# Substitutions in a minibinder against a Bosea DUF2019 protein

The starting design was a 66-residue minibinder that set its β-sheet and a helix against a mostly helical surface of the target, a DUF2019 domain-containing protein from an unclassified Bosea.

Target sequence: MKSADLREMSLEQLVLRFVEFAKLREQAELGFQIGKQNRAIGEIWRINAELKSRPGDQRIALTSLFNHPNRQVRCQAALATAYVAPTASRQVLETIIKLGWEPQSSQARERLMDLDSGFFVPS

Starting binder: MIKAEPYYDGVVVIILLKETGEVVAFAADYDTMEMKILIDNGPTAEEMAEVKKTILEEKEKWLAKQ

A model of the two together, with the target as the first chain:
Amino acid sequence: MKSADLREMSLEQLVLRFVEFAKLREQAELGFQIGKQNRAIGEIWRINAELKSRPGDQRIALTSLFNHPNRQVRCQAALATAYVAPTASRQVLETIIKLGWEPQSSQARERLMDLDSGFFVPS
Amino acid sequence: MIKAEPYYDGVVVIILLKETGEVVAFAADYDTMEMKILIDNGPTAEEMAEVKKTILEEKEKWLAKQ
């Protein structure tokens, strides 16, 4: 079995797993390991969907990651929380861009462009 | 030529056949609209615009079924 059953995980476990895969995404991207990068991104998407499906939309818990020491964790959390924390998540992305962190700045710029163009409408 | 296939609930795969005969492919998540590249044969800006348009069309179809 390639993936854990996220429905059985606690909120804390899901947040820790989100952090784990955000770090793996960064490591794989820096190492040009596109298969591992895509696996990590896919796991992050599954965690997002599980948190969204839980009563009260538990994606709000990811806002605790906005000051995480890892750059990709901060960026990934901001990408995931546009609906539940639109102002705060946008500020995180804008800060990443101002600080010039790559590849996170490129990810953040693309997200802001997609928000402003209407390609991405948070829900 | 562009084709969209559901991957799992809330995620679509887009496959684009370039005029060169090469394939580019992406997966997109409807909740985050984040994309990941599956096959990278250098998509042009025009091809990327077509891919994003297709993702929006498929998302609208998916939302209508929810």

On the binder's sheet, V11, A27, D29, E34 and K36 gathered around target W45. Binder M33 and the helix residues K52, I55 and L56 met target F119. Every structure and outcome here reflects a computational prediction of the interface, not a laboratory measurement. Each design was built on the best one so far, called the baseline, and compared with it.

## K36F

Binder K36, on strand 4, hydrogen-bonded to the backbone of target N38 and lay against N38, I41 and W45. In this binder, K36F boosted predicted binding. The phenyl ring contacted target I34, Q37, N38 and I41, a partly nonpolar patch that probably suited it better than a charged lysine. K36F joined the baseline.

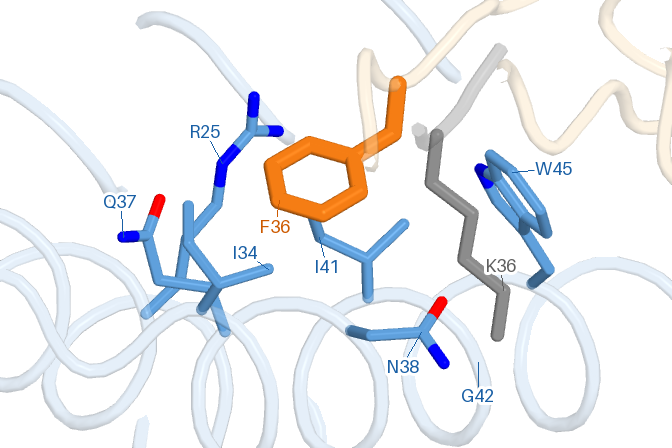
K36F near target I34, Q37, N38 and I41, with the old side chain gray, the new one orange and target residues blue. Only one of the repeated predictions is pictured each time, with dashes for its possible hydrogen bonds; only those that persist from model to model count as bonds in the text.

## A28E

Binder A28, on strand 3, only grazed target W45. With A28E, the binder was predicted to bind far less strongly. No reliable pose emerged, perhaps because this position accommodated a longer, charged side chain poorly.

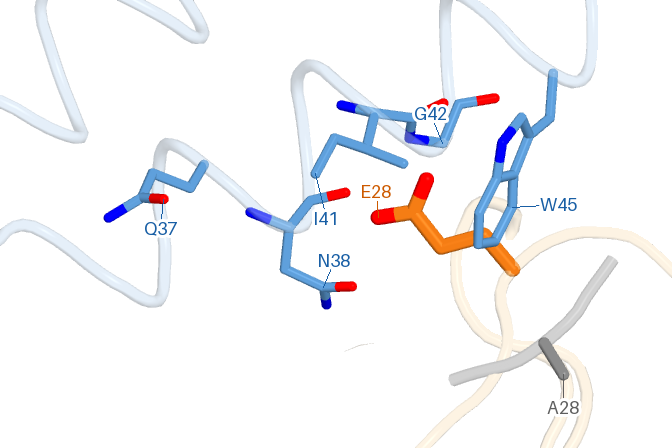
A28E overlaid on the earlier pose, near target N38, I41 and W45.

## D29Q, D31Q and L56M

Binder D29 touched target W45, binder D31 formed a salt bridge with target K52, and binder L56 met target F119. For D29Q, D31Q and L56M together, the computed verdict was strongly unfavorable. The binder could not be placed with confidence, and no single substitution could be blamed.

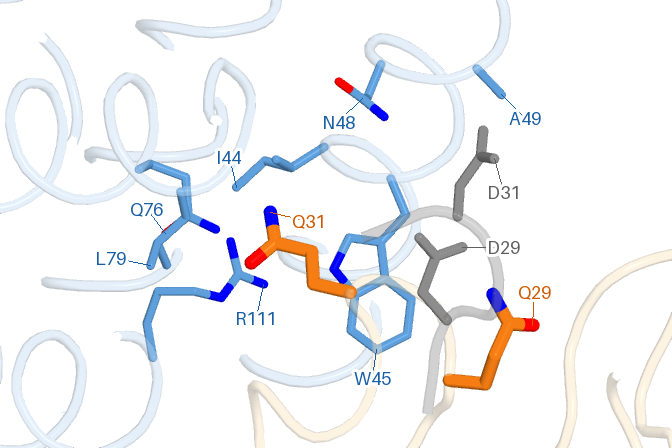
D31Q and D29Q overlaid on the earlier pose, near target W45, N48 and R111.

## F36Y

Binder F36 rested against target I34, Q37, N38 and I41. The design carrying F36Y fell far below the baseline in predicted binding. Tyrosine hydrogen-bonded to target Q37 and N38 and reached W45, but left I34. The new bonds may not have repaid the cost of stripping water from the hydroxyl.

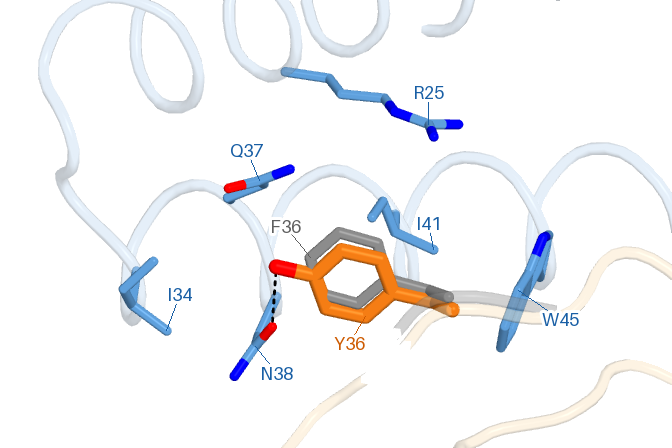
F36Y beside target I34, Q37, N38 and W45.

## V11T, T32V and E34Y

Binder V11 touched target W45, and the backbone of binder T32 hydrogen-bonded to target R111. Binder E34 made a salt bridge with target R25 and hydrogen bonds to W45 and Q76. Together, V11T, T32V and E34Y sharply reduced predicted binding. The pose was uncertain, with the lost glutamate one possible cause.

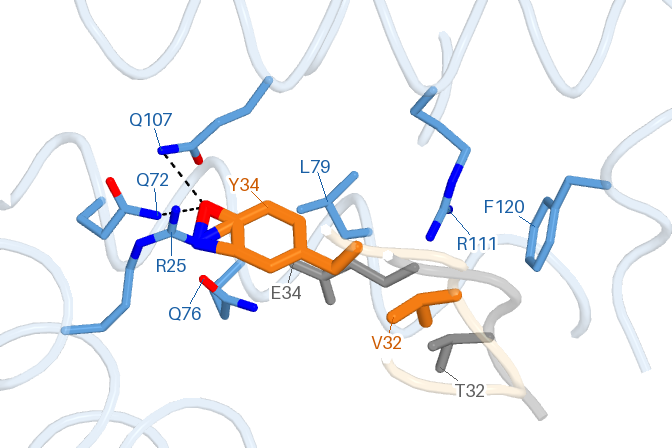
E34Y and T32V near target R25, Q76 and R111.

## A27Q, M33I and L38V

Binder A27 brushed target N38 and W45, binder M33 lay on target F119 and F120, and binder L38 met target N38. With A27Q, M33I and L38V, the binder was expected to bind much less strongly. No dependable complex was available to explain the loss.

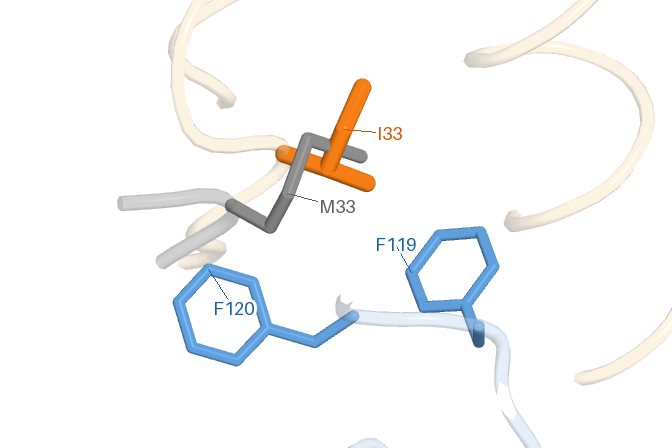
M33I beside target F119 and F120.

## K52L

On the binder's helix, K52 paired with target D114 and leaned on F119. The predicted verdict on K52L was strongly unfavorable, and the pose was unresolved. Leucine offers hydrocarbon but no charge, suggesting that the salt bridge mattered.

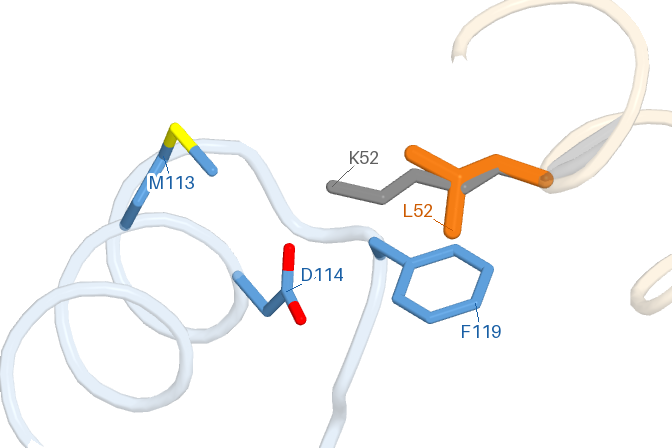
K52L overlaid on the earlier pose, near target D114 and F119.

## A28K, E34Y and L56Y

Binder A28 skimmed target W45, binder E34 bonded to target R25, W45 and Q76, and binder L56 touched target F119. The design carrying A28K, E34Y and L56Y greatly underperformed the baseline in modelled binding. It had no credible placement, and any of the three larger side chains could have contributed.

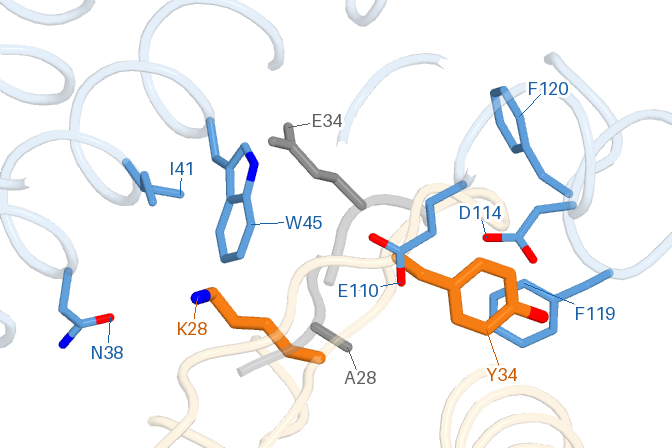
E34Y and A28K overlaid on the earlier pose, near target W45, D114 and F119.

## M33Q, E34Q and M35F

Binder M33 and M35 both contacted target F119, flanking binder E34 and its salt bridge to target R25. Combined, M33Q, E34Q and M35F cut predicted binding steeply, leaving the pose in doubt. Neutralizing the glutamate may have contributed, but its effect was not isolated.

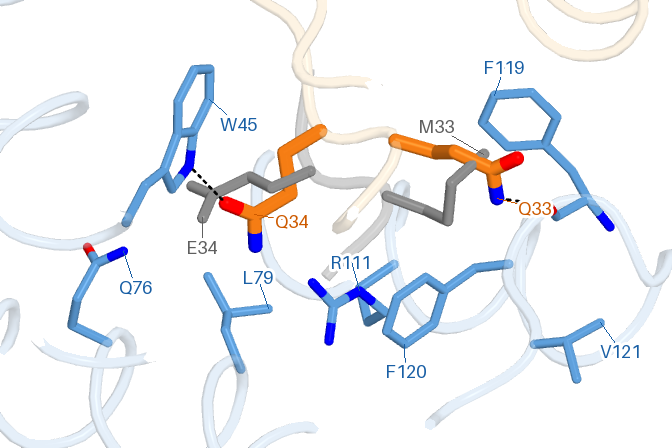
E34Q and M33Q near target W45, Q76, F119 and F120.

## A27Y, Y30F and T32E

Binder A27 lightly touched target N38 and W45. In the binder's nearby loop, Y30 had no consistent partner, while the T32 backbone bonded to target R111. With A27Y, Y30F and T32E, binding was predicted to be far weaker. Without a trustworthy pose, the cause remained open.

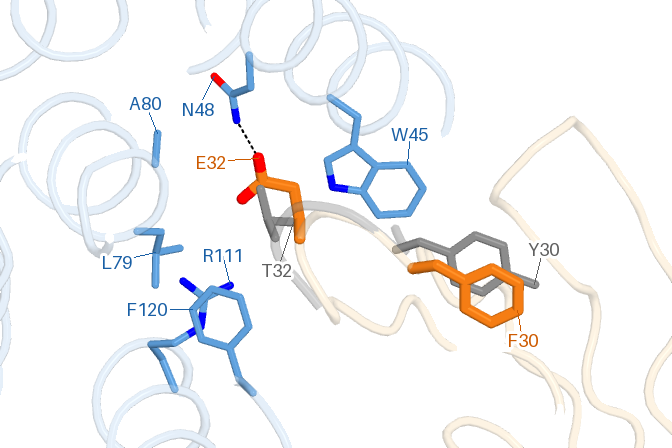
T32E and Y30F near target W45, N48 and R111.

## Y8E

Binder Y8, on strand 1, made only glancing contact with target G42 and W45. The computed verdict on Y8E was strongly unfavorable. Glutamate gained a salt bridge with target R46, but binder F36 lost contact with target I34. The new ion pair may have come at the expense of packing elsewhere.

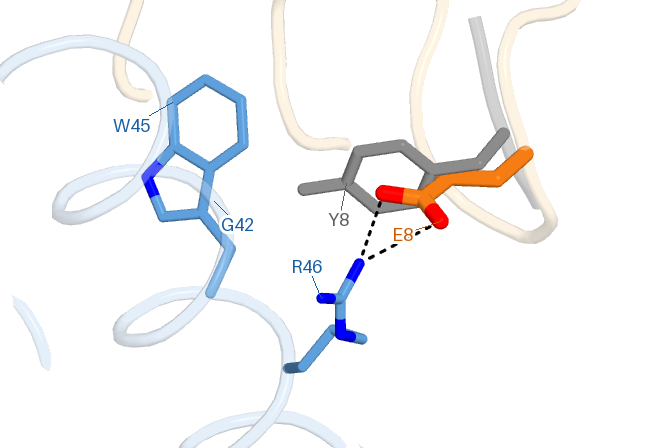
Y8E beside target G42, W45 and R46.

## L56A

Binder L56 pressed against target F119. The design carrying L56A trailed the baseline by a wide margin in predicted binding. Alanine made no lasting contact, probably being too short to reach the ring, and binder F36 also lost target I34.

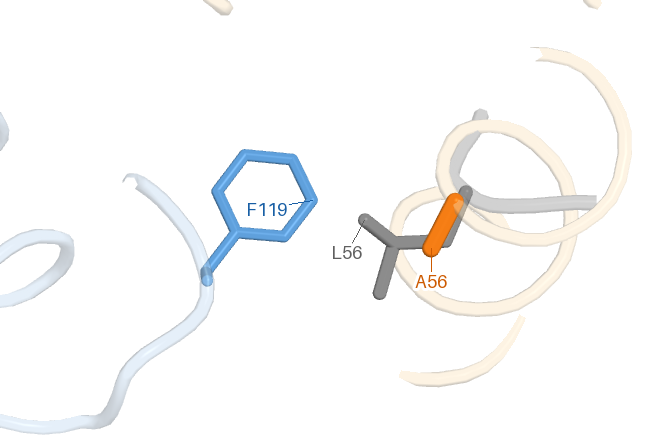
L56A beside target F119.

## I55E

Binder I55 also lay against target F119. In this binder, I55E greatly reduced predicted binding. No convincing pose was found, and a carboxylate was likely a poor replacement for hydrocarbon beside an aromatic ring.

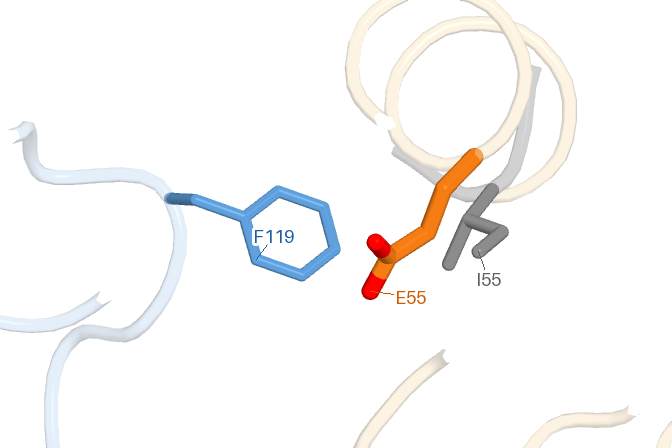
I55E overlaid on the earlier pose, beside target F119.

## E34L

Binder E34 linked target R25, W45 and Q76 through its carboxylate. With E34L alone, the binder was expected to bind far less strongly. Its placement became unreliable. Every replacement tried here removed the negative charge and fared poorly, suggesting that this polar network helped position the sheet.

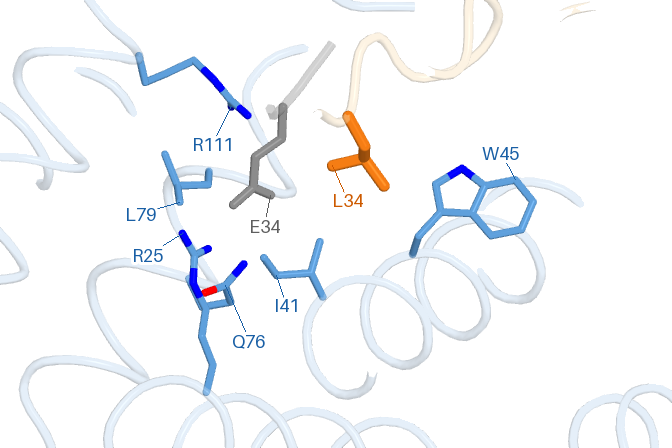
E34L among target R25, W45 and Q76.

## A28I

Binder A28 scarcely reached target W45. The predicted verdict on A28I was unfavorable. Isoleucine picked up a contact with target F119, so the contacts alone did not explain the decline.

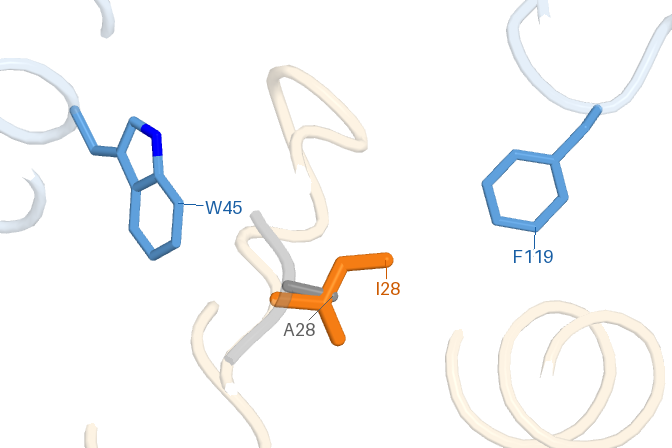
A28I near target W45 and F119.

## L38R

Binder L38, on strand 4, sat against target N38. The design carrying L38R fell far short of the baseline in computed binding. No clear pose resulted, possibly because a long, charged arginine fitted poorly where leucine had packed.

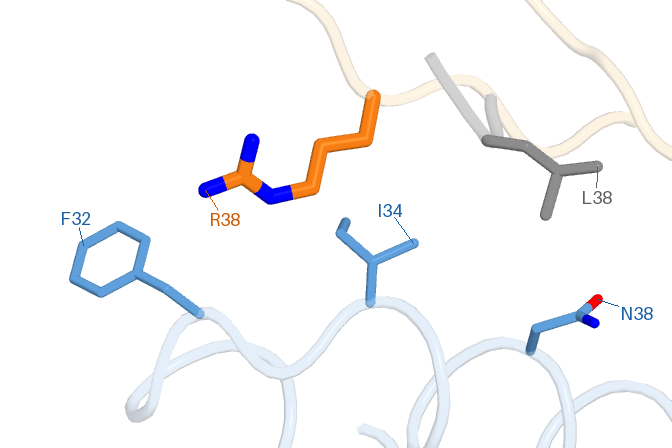
L38R overlaid on the earlier pose, near target F32, I34 and N38.

## A27I

In the baseline, which still carried only K36F, binder A27 made marginal contact with target N38 and W45. Here, A27I boosted predicted binding. Isoleucine packed against target N38, I41 and W45, plausibly filling space that alanine left open. Glutamine and tyrosine may have been too polar or bulky here, though neither was tried alone.

The pose shifted as well. Binder Y7 reached target N38, and binder T32 traded target R111 for F120 and V121. Binder D31 lost its salt bridge to target K52, and binder M33 left target F120. A27I was carried forward.

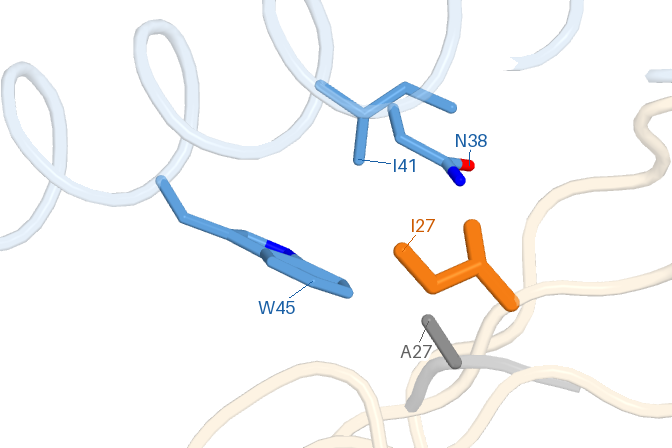
A27I beside target N38, I41 and W45.

## Y7L, A28I and D29N

Binder Y7 contacted target N38, while binder A28 grazed target W45 and binder D29 rested on it. With Y7L, A28I and D29N, the binder was predicted to bind more strongly. Binder L7 and N29 kept those partners, and binder I28 met target F119. Binder I37, D40 and I55 gained contacts with target Q107, S106 and F119, respectively. Binder T32 lost target F120 and V121, and binder M35 lost a backbone hydrogen bond to target R111.

All three substitutions entered the baseline, with none individually credited. A28I had been unfavorable alone, so either its effect depended on its surroundings or the other two outweighed it.

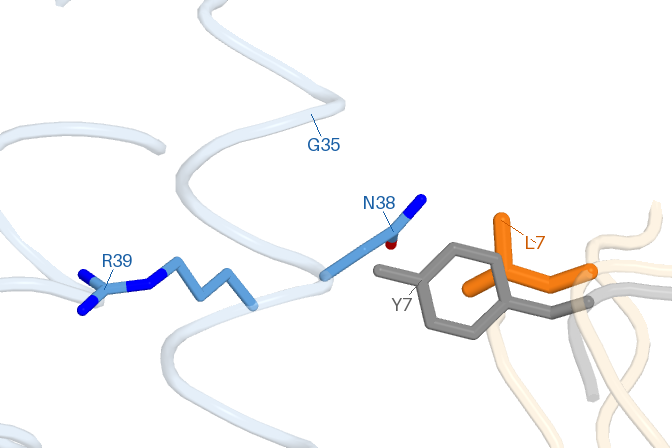
Y7L near target G35, N38 and R39.

## M33Q

Binder M33 lay against target F119. The design carrying M33Q roughly matched the baseline in predicted binding. Glutamine kept the contact and added a hydrogen bond to that residue's backbone, perhaps just offsetting the cost of a more polar side chain. The baseline retained methionine.

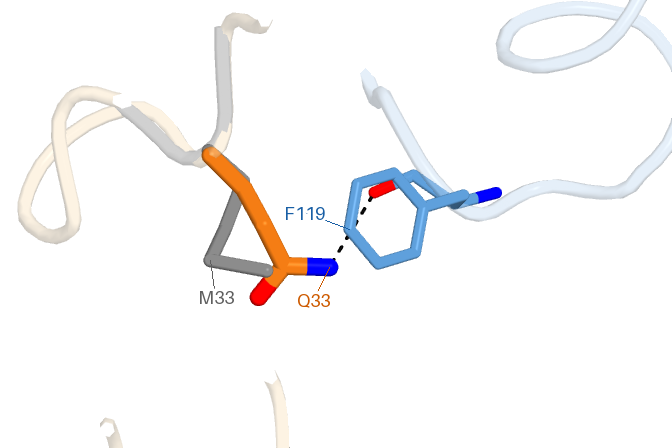
M33Q beside target F119.

## The design with Y7L, A27I, A28I, D29N and K36F

The best design overall carried these five substitutions: MIKAEPLYDGVVVIILLKETGEVVAFIINYDTMEMFILIDNGPTAEEMAEVKKTILEEKEKWLAKQ

Its predicted binding was far better than that of the starting design, and its interface was modelled with confidence. Some partners had changed along the way. Binder F36 now lay against target R25, I41, W45 and L79, and binder E34 formed its salt bridge with target R111 while still hydrogen-bonding to W45.

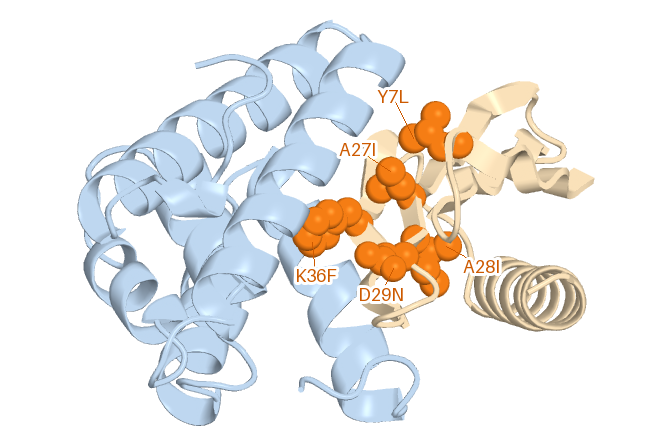
The final complex, with the target pale blue, the binder pale orange and side chains that differ from the start as orange spheres.

## What this target wants from a binder

The predictions favored nonpolar packing around two target aromatics, W45 and F119. Near target W45 and I41, the clearest gains came from phenylalanine at binder position 36 and isoleucine at 27. Against target F119, the predictions favored keeping the binder's large aliphatic I55 and L56, while binder position 33 accepted methionine or glutamine. Binder L7, I28 and N29 were supported only as a group.

Two binder charges appeared worth preserving: E34, paired with a target arginine, and K52, paired with target D114. The predictions argued against introducing charge at binder positions 8, 28, 38 and 55, adding a hydroxyl to the ring at 36, or shortening 56 to alanine. An extra hydrogen bond or salt bridge was not enough in itself to improve predicted binding.